# Side-chain requirements for a minibinder against ribosomal protein uS8

The chosen site on small ribosomal subunit protein uS8 poses a mixed chemical problem. Exposed aromatic rings lie among flexible, positively charged lysines, so a binder has to accommodate greasy and charged groups side by side. A helical minibinder of 93 residues was mutated against this surface, each variant being built on the running best and compared with it. All structures and changes in binding came from computational prediction, and none was measured experimentally.

Target sequence: MSLQDPIANFLTSIRNAQKARKKSIFSTYSKIKYEIAKILEKEGYIQNCDLKKKKFFCIKIVLKYFQKQPVIENIKRISKPGLRIYSKKKDIPKIMGGMGIVILSTSKGIMTDKKARKMNLGGEIICSIS

Starting binder: GLAYQKRQFALLADFMADPARDPKADDDDLDALLDLALQQIGQYLEARPAELGRPDEERVAQLRELQRRFAQGAPHDEMFRSVMRFLREAARQ

The predicted pose of the binder on its target:
Amino acid sequence: MSLQDPIANFLTSIRNAQKARKKSIFSTYSKIKYEIAKILEKEGYIQNCDLKKKKFFCIKIVLKYFQKQPVIENIKRISKPGLRIYSKKKDIPKIMGGMGIVILSTSKGIMTDKKARKMNLGGEIICSIS
Amino acid sequence: GLAYQKRQFALLADFMADPARDPKADDDDLDALLDLALQQIGQYLEARPAELGRPDEERVAQLRELQRRFAQGAPHDEMFRSVMRFLREAARQ
């Protein structure tokens, strides 16, 4: 992943760490990354996430496994700096018939597809998890 | 420029060495810290201003060797010392 897409790099580090069955990862802090991590925690895809620190901020993510299998089966970057993908409130895709999630950036913040539909909001489709 | 890059290496070194964060933590935390450090070093070397020209070939080669050793499962304490030496030298120069 290029330096031009820090979110893609973040998602890739999660994917690679789960394939390697690692317990945790660290990622450099950004507000968007942290908000994605908090959603993943709330939705049960990671065990927890914590902010670490003073001058050099990073996010610690503790990965989640069930019966030795990664809880996250797929994690996919959708909108990219070179090709932004937007969705109106009625066009928000469902992943695996609703069994996965889509994370959007809306005028009211970063949220799941379920929350965005409930709030009647569209936005930029950041990523999907299943 | 070069002063910015040195500062970034110094900040990363301080983060790696912060005893409040690292109570001689389990090997998994040390693995995750080393992985982050190697990724950040790569990004700092790639972010050289265009006016400086080509990447520092010596430091890029040192990074590649550290990455190779890490991927091959070198002991984490050995890797930590090697990464810390790299960071401190790069921050001074």

In the starting model, the binder's first helix lay against target K55, F56 and C58. Its second helix ran across target I25 to T28 and reached L3, while nearby binder aspartates paired with target K22, K23 and K60. Mutated positions below always belong to the binder.

## 1. Position 44

The first mutation was Y to F at position 44, where the second-helix tyrosine grazed target F56. Computed binding went down, and the complex could not be modelled with confidence. Only a hydroxyl had been removed, and the marginal contact did not explain the loss.

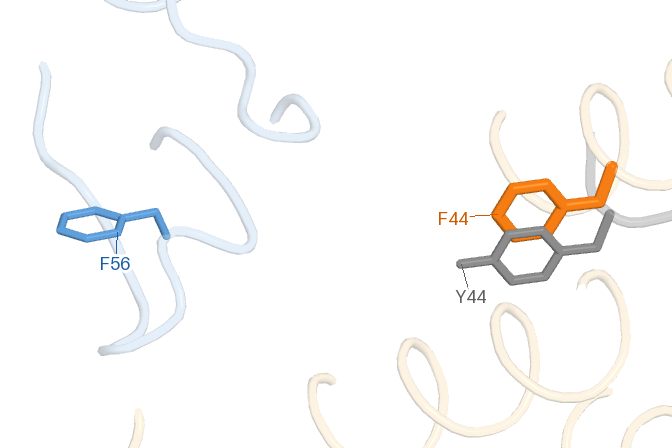
Y to F at position 44 beside target F56, with the old side chain gray, the new one orange and target residues blue. Dashes in these pictures mark polar contacts in a single prediction; only those that persist from model to model count as bonds in the text.

## 2. Positions 32 and 33

This variant combined A to T at position 32 with L to M at position 33. Both original residues lay against target F26, and the alanine also met I25. The predicted effect was strongly negative, leaving no reliable binding arrangement. Branched threonine may have crowded a close approach, or flexible methionine may have fitted the ring less well.

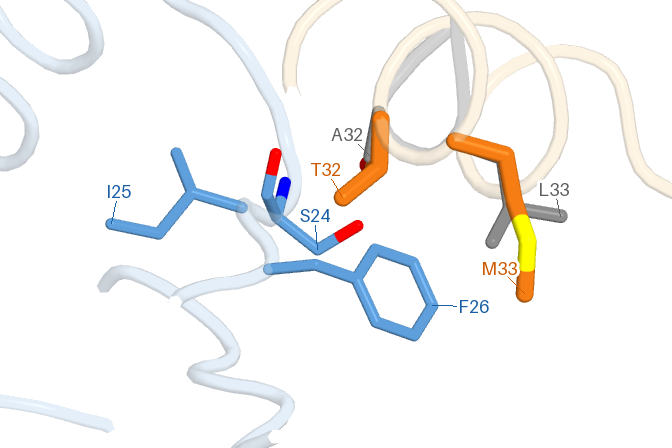
A to T at position 32 and L to M at position 33 near target S24, I25 and F26, overlaid on the earlier design's pose.

## 3. Positions 31, 33 and 44

The mutations were D to S at position 31, L to F at position 33 and Y to M at position 44. The aspartate had formed a salt bridge with target K22, the leucine had rested on F26, and the tyrosine had brushed F56. A large predicted loss followed, with the binder's placement uncertain. Removing a charge and reshaping the packing could each have contributed.

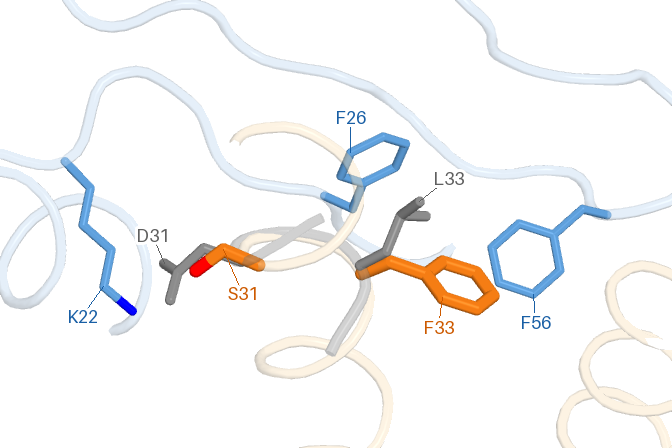
L to F at position 33 and D to S at position 31, with target K22, F26 and F56.

## 4. Positions 11 and 31

L to R at position 11 replaced a residue lying along target K55, and D to E at position 31 lengthened the partner of target K22. Computed binding fell sharply, and no dependable complex emerged. Arginine beside a lysine was a plausible source of repulsion, although the longer acid could not be excluded as a cause.

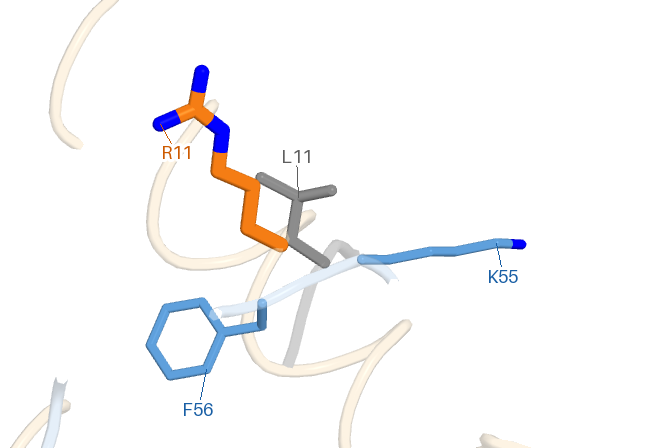
L to R at position 11, with target K55 and F56.

## 5. Positions 26, 29 and 32

D to Q at positions 26 and 29 accompanied A to Y at position 32. The aspartates had paired with target K23 and K60, respectively, and the alanine had sat against I25 and F26. The predicted effect was heavily negative, and the model found no convincing placement. Neutral glutamine cannot form salt bridges, and tyrosine probably needed more room than alanine had occupied.

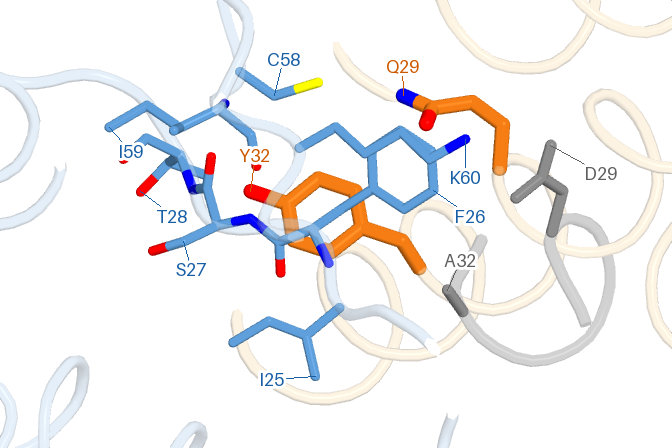
A to Y at position 32 and D to Q at position 29, overlaid on the earlier pose, with target I25 to T28 and C58 to K60.

## 6. Position 36

L to S at position 36 altered a second-helix residue that contacted target F26 and S27. Computed binding dropped steeply, without a trustworthy arrangement of the chains. Because this mutation stood alone, it implicated the leucine directly. Small, polar serine presumably left the neighbouring aromatic surface poorly covered.

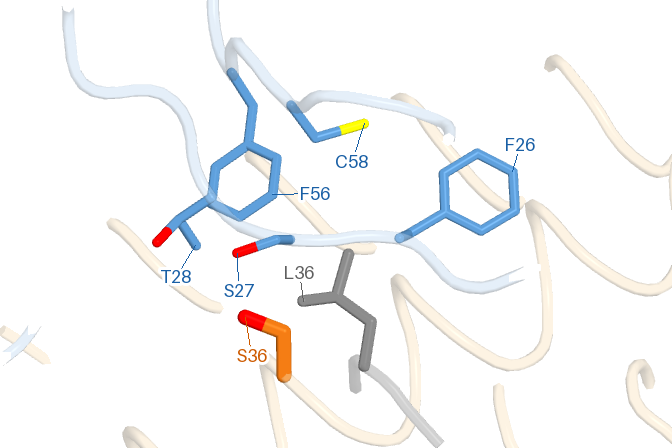
L to S at position 36, overlaid on the earlier pose, with target F26, S27, T28, F56 and C58.

## 7. Position 70

F to H at position 70 changed a third-helix residue that only skimmed target K22. The result was a large predicted gain, and the variant became the running best. The histidine made no persistent contact with the target, so the contacts offered no explanation. An indirect effect on the arrangement of the binder's helices was possible.

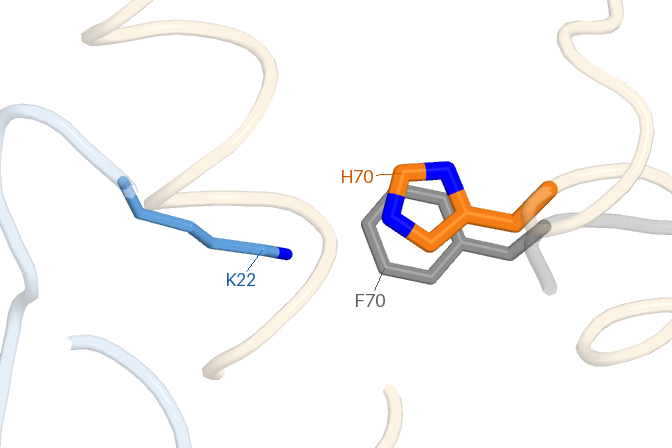
F to H at position 70, with target K22.

## 8. Positions 43 and 82

Q to Y at position 43 was paired with S to D at position 82. In the running best, the glutamine lightly touched target N9, while the fourth-helix serine had no regular target partner. Computed binding went up, and both mutations were kept.

The tyrosine settled against target L3 and N9, whereas the aspartate stayed out of contact. A broad ring covering the target's N-terminal region was a likely benefit, but extra negative charge might also have suited this basic protein.

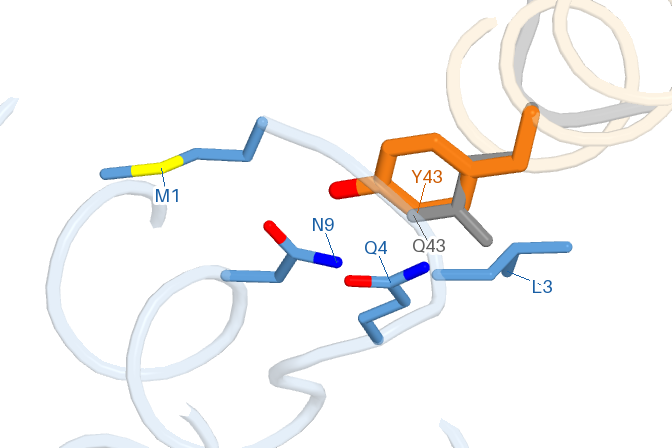
Q to Y at position 43, with target M1, L3, Q4 and N9.

## 9. Positions 26 and 32

D to V at position 26 replaced the loop residue paired with target K23, and A to E at position 32 enlarged the residue facing target I25 and F26. The predicted loss was large, and the binding geometry was unresolved. Valine could not keep the salt bridge, while glutamate may have forced bulk and charge into a tight, nonpolar contact.

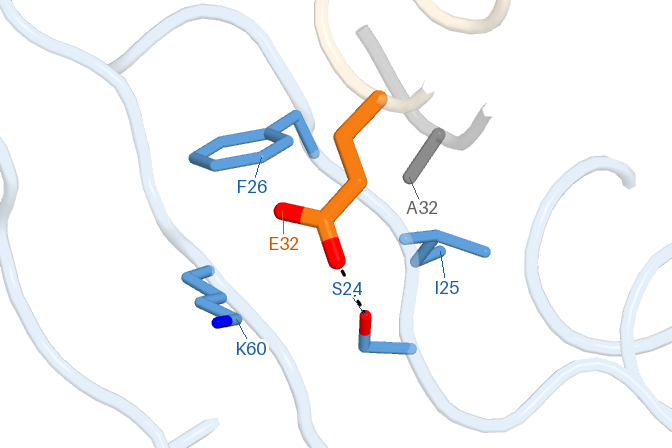
A to E at position 32, with target S24, I25, F26 and K60.

## 10. Positions 15, 52 and 84

This variant carried F to Y at position 15, L to H at position 52 and M to I at position 84. Only the phenylalanine had consistently met the target, at K52, F56 and C58. The predicted effect was negative.

The tyrosine retained target F56 and C58 but touched K54 instead of K52, and the other new residues remained off the interface. The hydroxyl may have shifted the ring, or the other mutations may have disturbed the binder's fold.

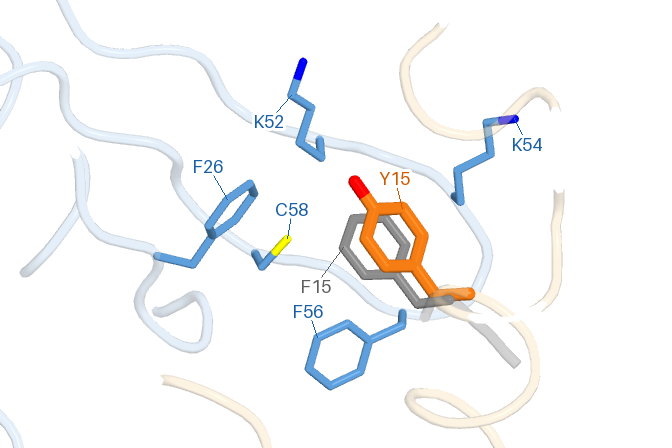
F to Y at position 15, with target F26, K52, K54, F56 and C58.

## 11. Positions 12 and 33

L to I at position 12 and L to W at position 33 changed leucines resting on target F56 and F26, respectively. Computed binding went far down, and no credible docking was obtained. Both replacements were hydrophobic, which suggested that shape mattered: isoleucine branches closer to the backbone, and tryptophan is much bulkier.

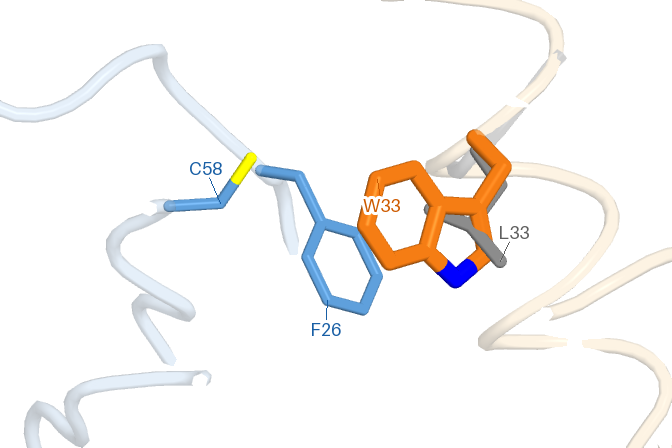
L to W at position 33, with target F26 and C58.

## 12. Positions 11, 36 and 45

The mutations were L to Q at position 11, L to F at position 36 and L to V at position 45. Binder L11 had contacted target K55 and F56, L36 had met F26, S27 and F56, and L45 had no stable partner on the target. The combination gave a predicted loss.

Glutamine only brushed the former partners of L11, and valine stayed out of contact. Phenylalanine kept the contacts of L36 and added target T28, but binder A32, Q40 and Y43 lost target I25, T28 and N9, respectively. The larger ring may have levered the second helix away, alongside looser packing at position 11.

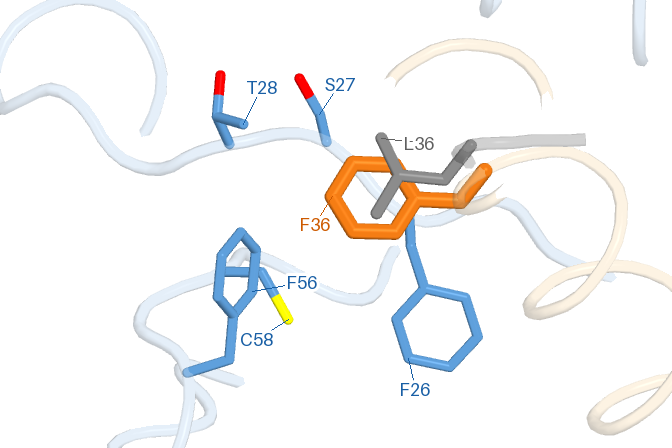
L to F at position 36, with target F26, S27, T28, F56 and C58.

## 13. Positions 12 and 36

L to R at position 12 was combined with L to Q at position 36. Both leucines had touched target F56, and the latter also met F26 and S27. Computed binding declined markedly, leaving the complex poorly defined. Polar groups probably served this aromatic patch badly, consistent with the earlier serine at position 36.

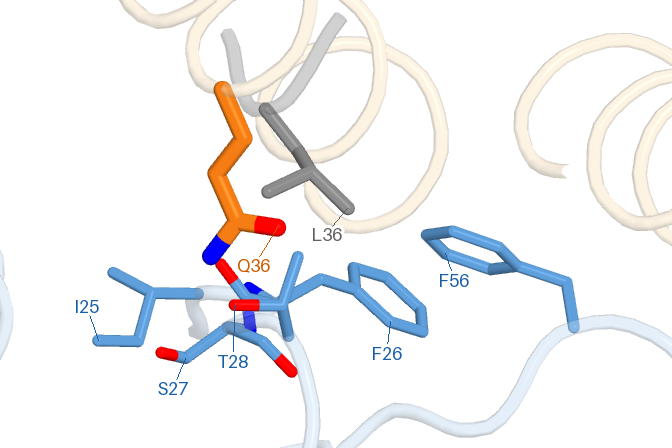
L to Q at position 36, overlaid on the earlier pose, with target I25 to T28 and F56.

## 14. Positions 5, 19 and 49

This variant introduced Q to M at position 5, P to F at position 19 and P to R at position 49. The glutamine had grazed target L3, and neither proline had made a lasting target contact. The predicted effect was positive, and all three mutations entered the running best.

Binder F19 now lay against target F26, and binder Q39 gained a hydrogen bond to target S13. Methionine still only skimmed L3, and arginine remained off the interface. The new aromatic contact was an appealing explanation, although replacing prolines could also have steadied the helices.

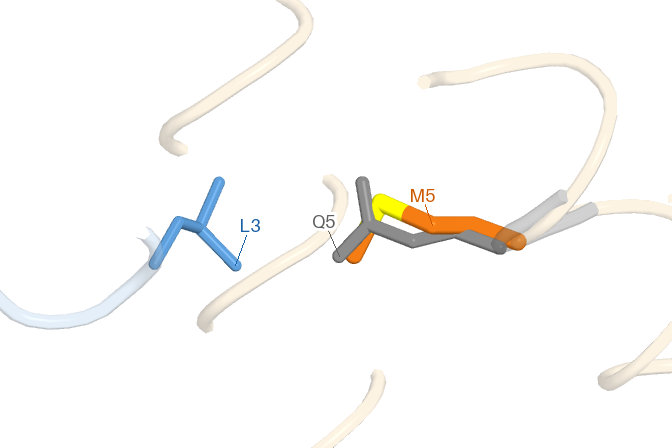
Q to M at position 5, with target L3.

## 15. Positions 8, 12 and 43

The mutations were Q to K at position 8, L to D at position 12 and Y to D at position 43. The glutamine had brushed target F56, the leucine had pressed against it, and the tyrosine had covered target L3. A large predicted loss resulted, with no reliable placement. Even on a basic target, acids were probably poor substitutes at nonpolar contacts, and the added lysine may have been repelled.

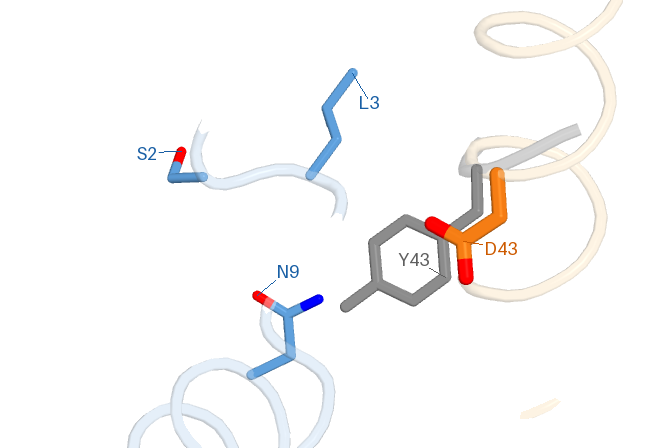
Y to D at position 43, with target S2, L3 and N9.

## 16. Positions 12 and 19

L to K at position 12 and F to L at position 19 altered residues in contact with target F56 and F26, respectively. The predicted effect was strongly negative, and the chains adopted no well-supported arrangement. Lysine brought positive charge to a lysine-flanked ring, while the smaller leucine may have covered F26 less fully.

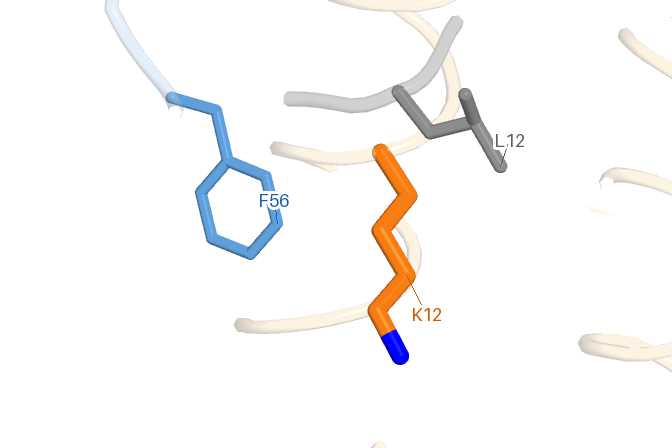
L to K at position 12, with target F56.

## The best design and what the site favors

Variant 14 was the best overall, with a confidently modelled interface and a large predicted gain over the start. It carried M5, F19, Y43, R49, H70 and D82.

Final binder: GLAYMKRQFALLADFMADFARDPKADDDDLDALLDLALQQIGYYLEARRAELGRPDEERVAQLRELQRRHAQGAPHDEMFRDVMRFLREAARQ

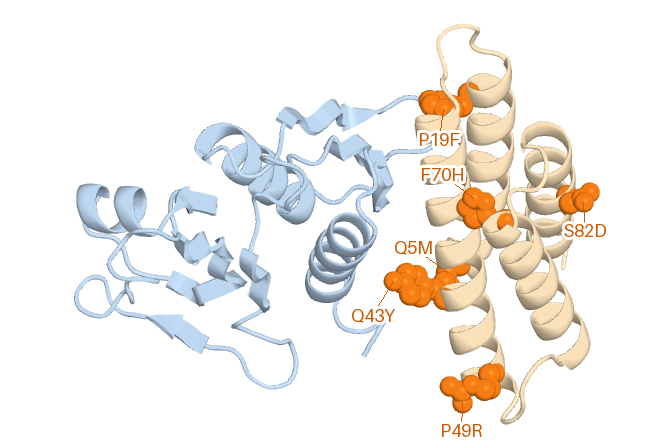
The final complex, with the target pale blue, the binder pale orange and side chains that differ from the start as orange spheres.

The predictions favored a closely fitted hydrophobic centre around target F26 and F56, supplied by binder L11, L12, F15, F19, L33 and L36, with small A32 against target I25 and F26. The evidence was most direct for L36, since the other positions were only mutated in combination.

At the rim, the favored design placed binder D26, D29 and D35 opposite target K23, K60 and K22. Binder Y43 covered target L3, Q39 hydrogen-bonded to S13, and Q40 met T28. The predictions also preferred histidine to phenylalanine at position 70 and tyrosine to phenylalanine at position 44, for reasons the contacts did not reveal.

Overall, the predictions argued against polar or charged side chains on the aromatic patch, extra bulk at binder positions 32, 33 and 36, and removal of the acids facing the target's lysines.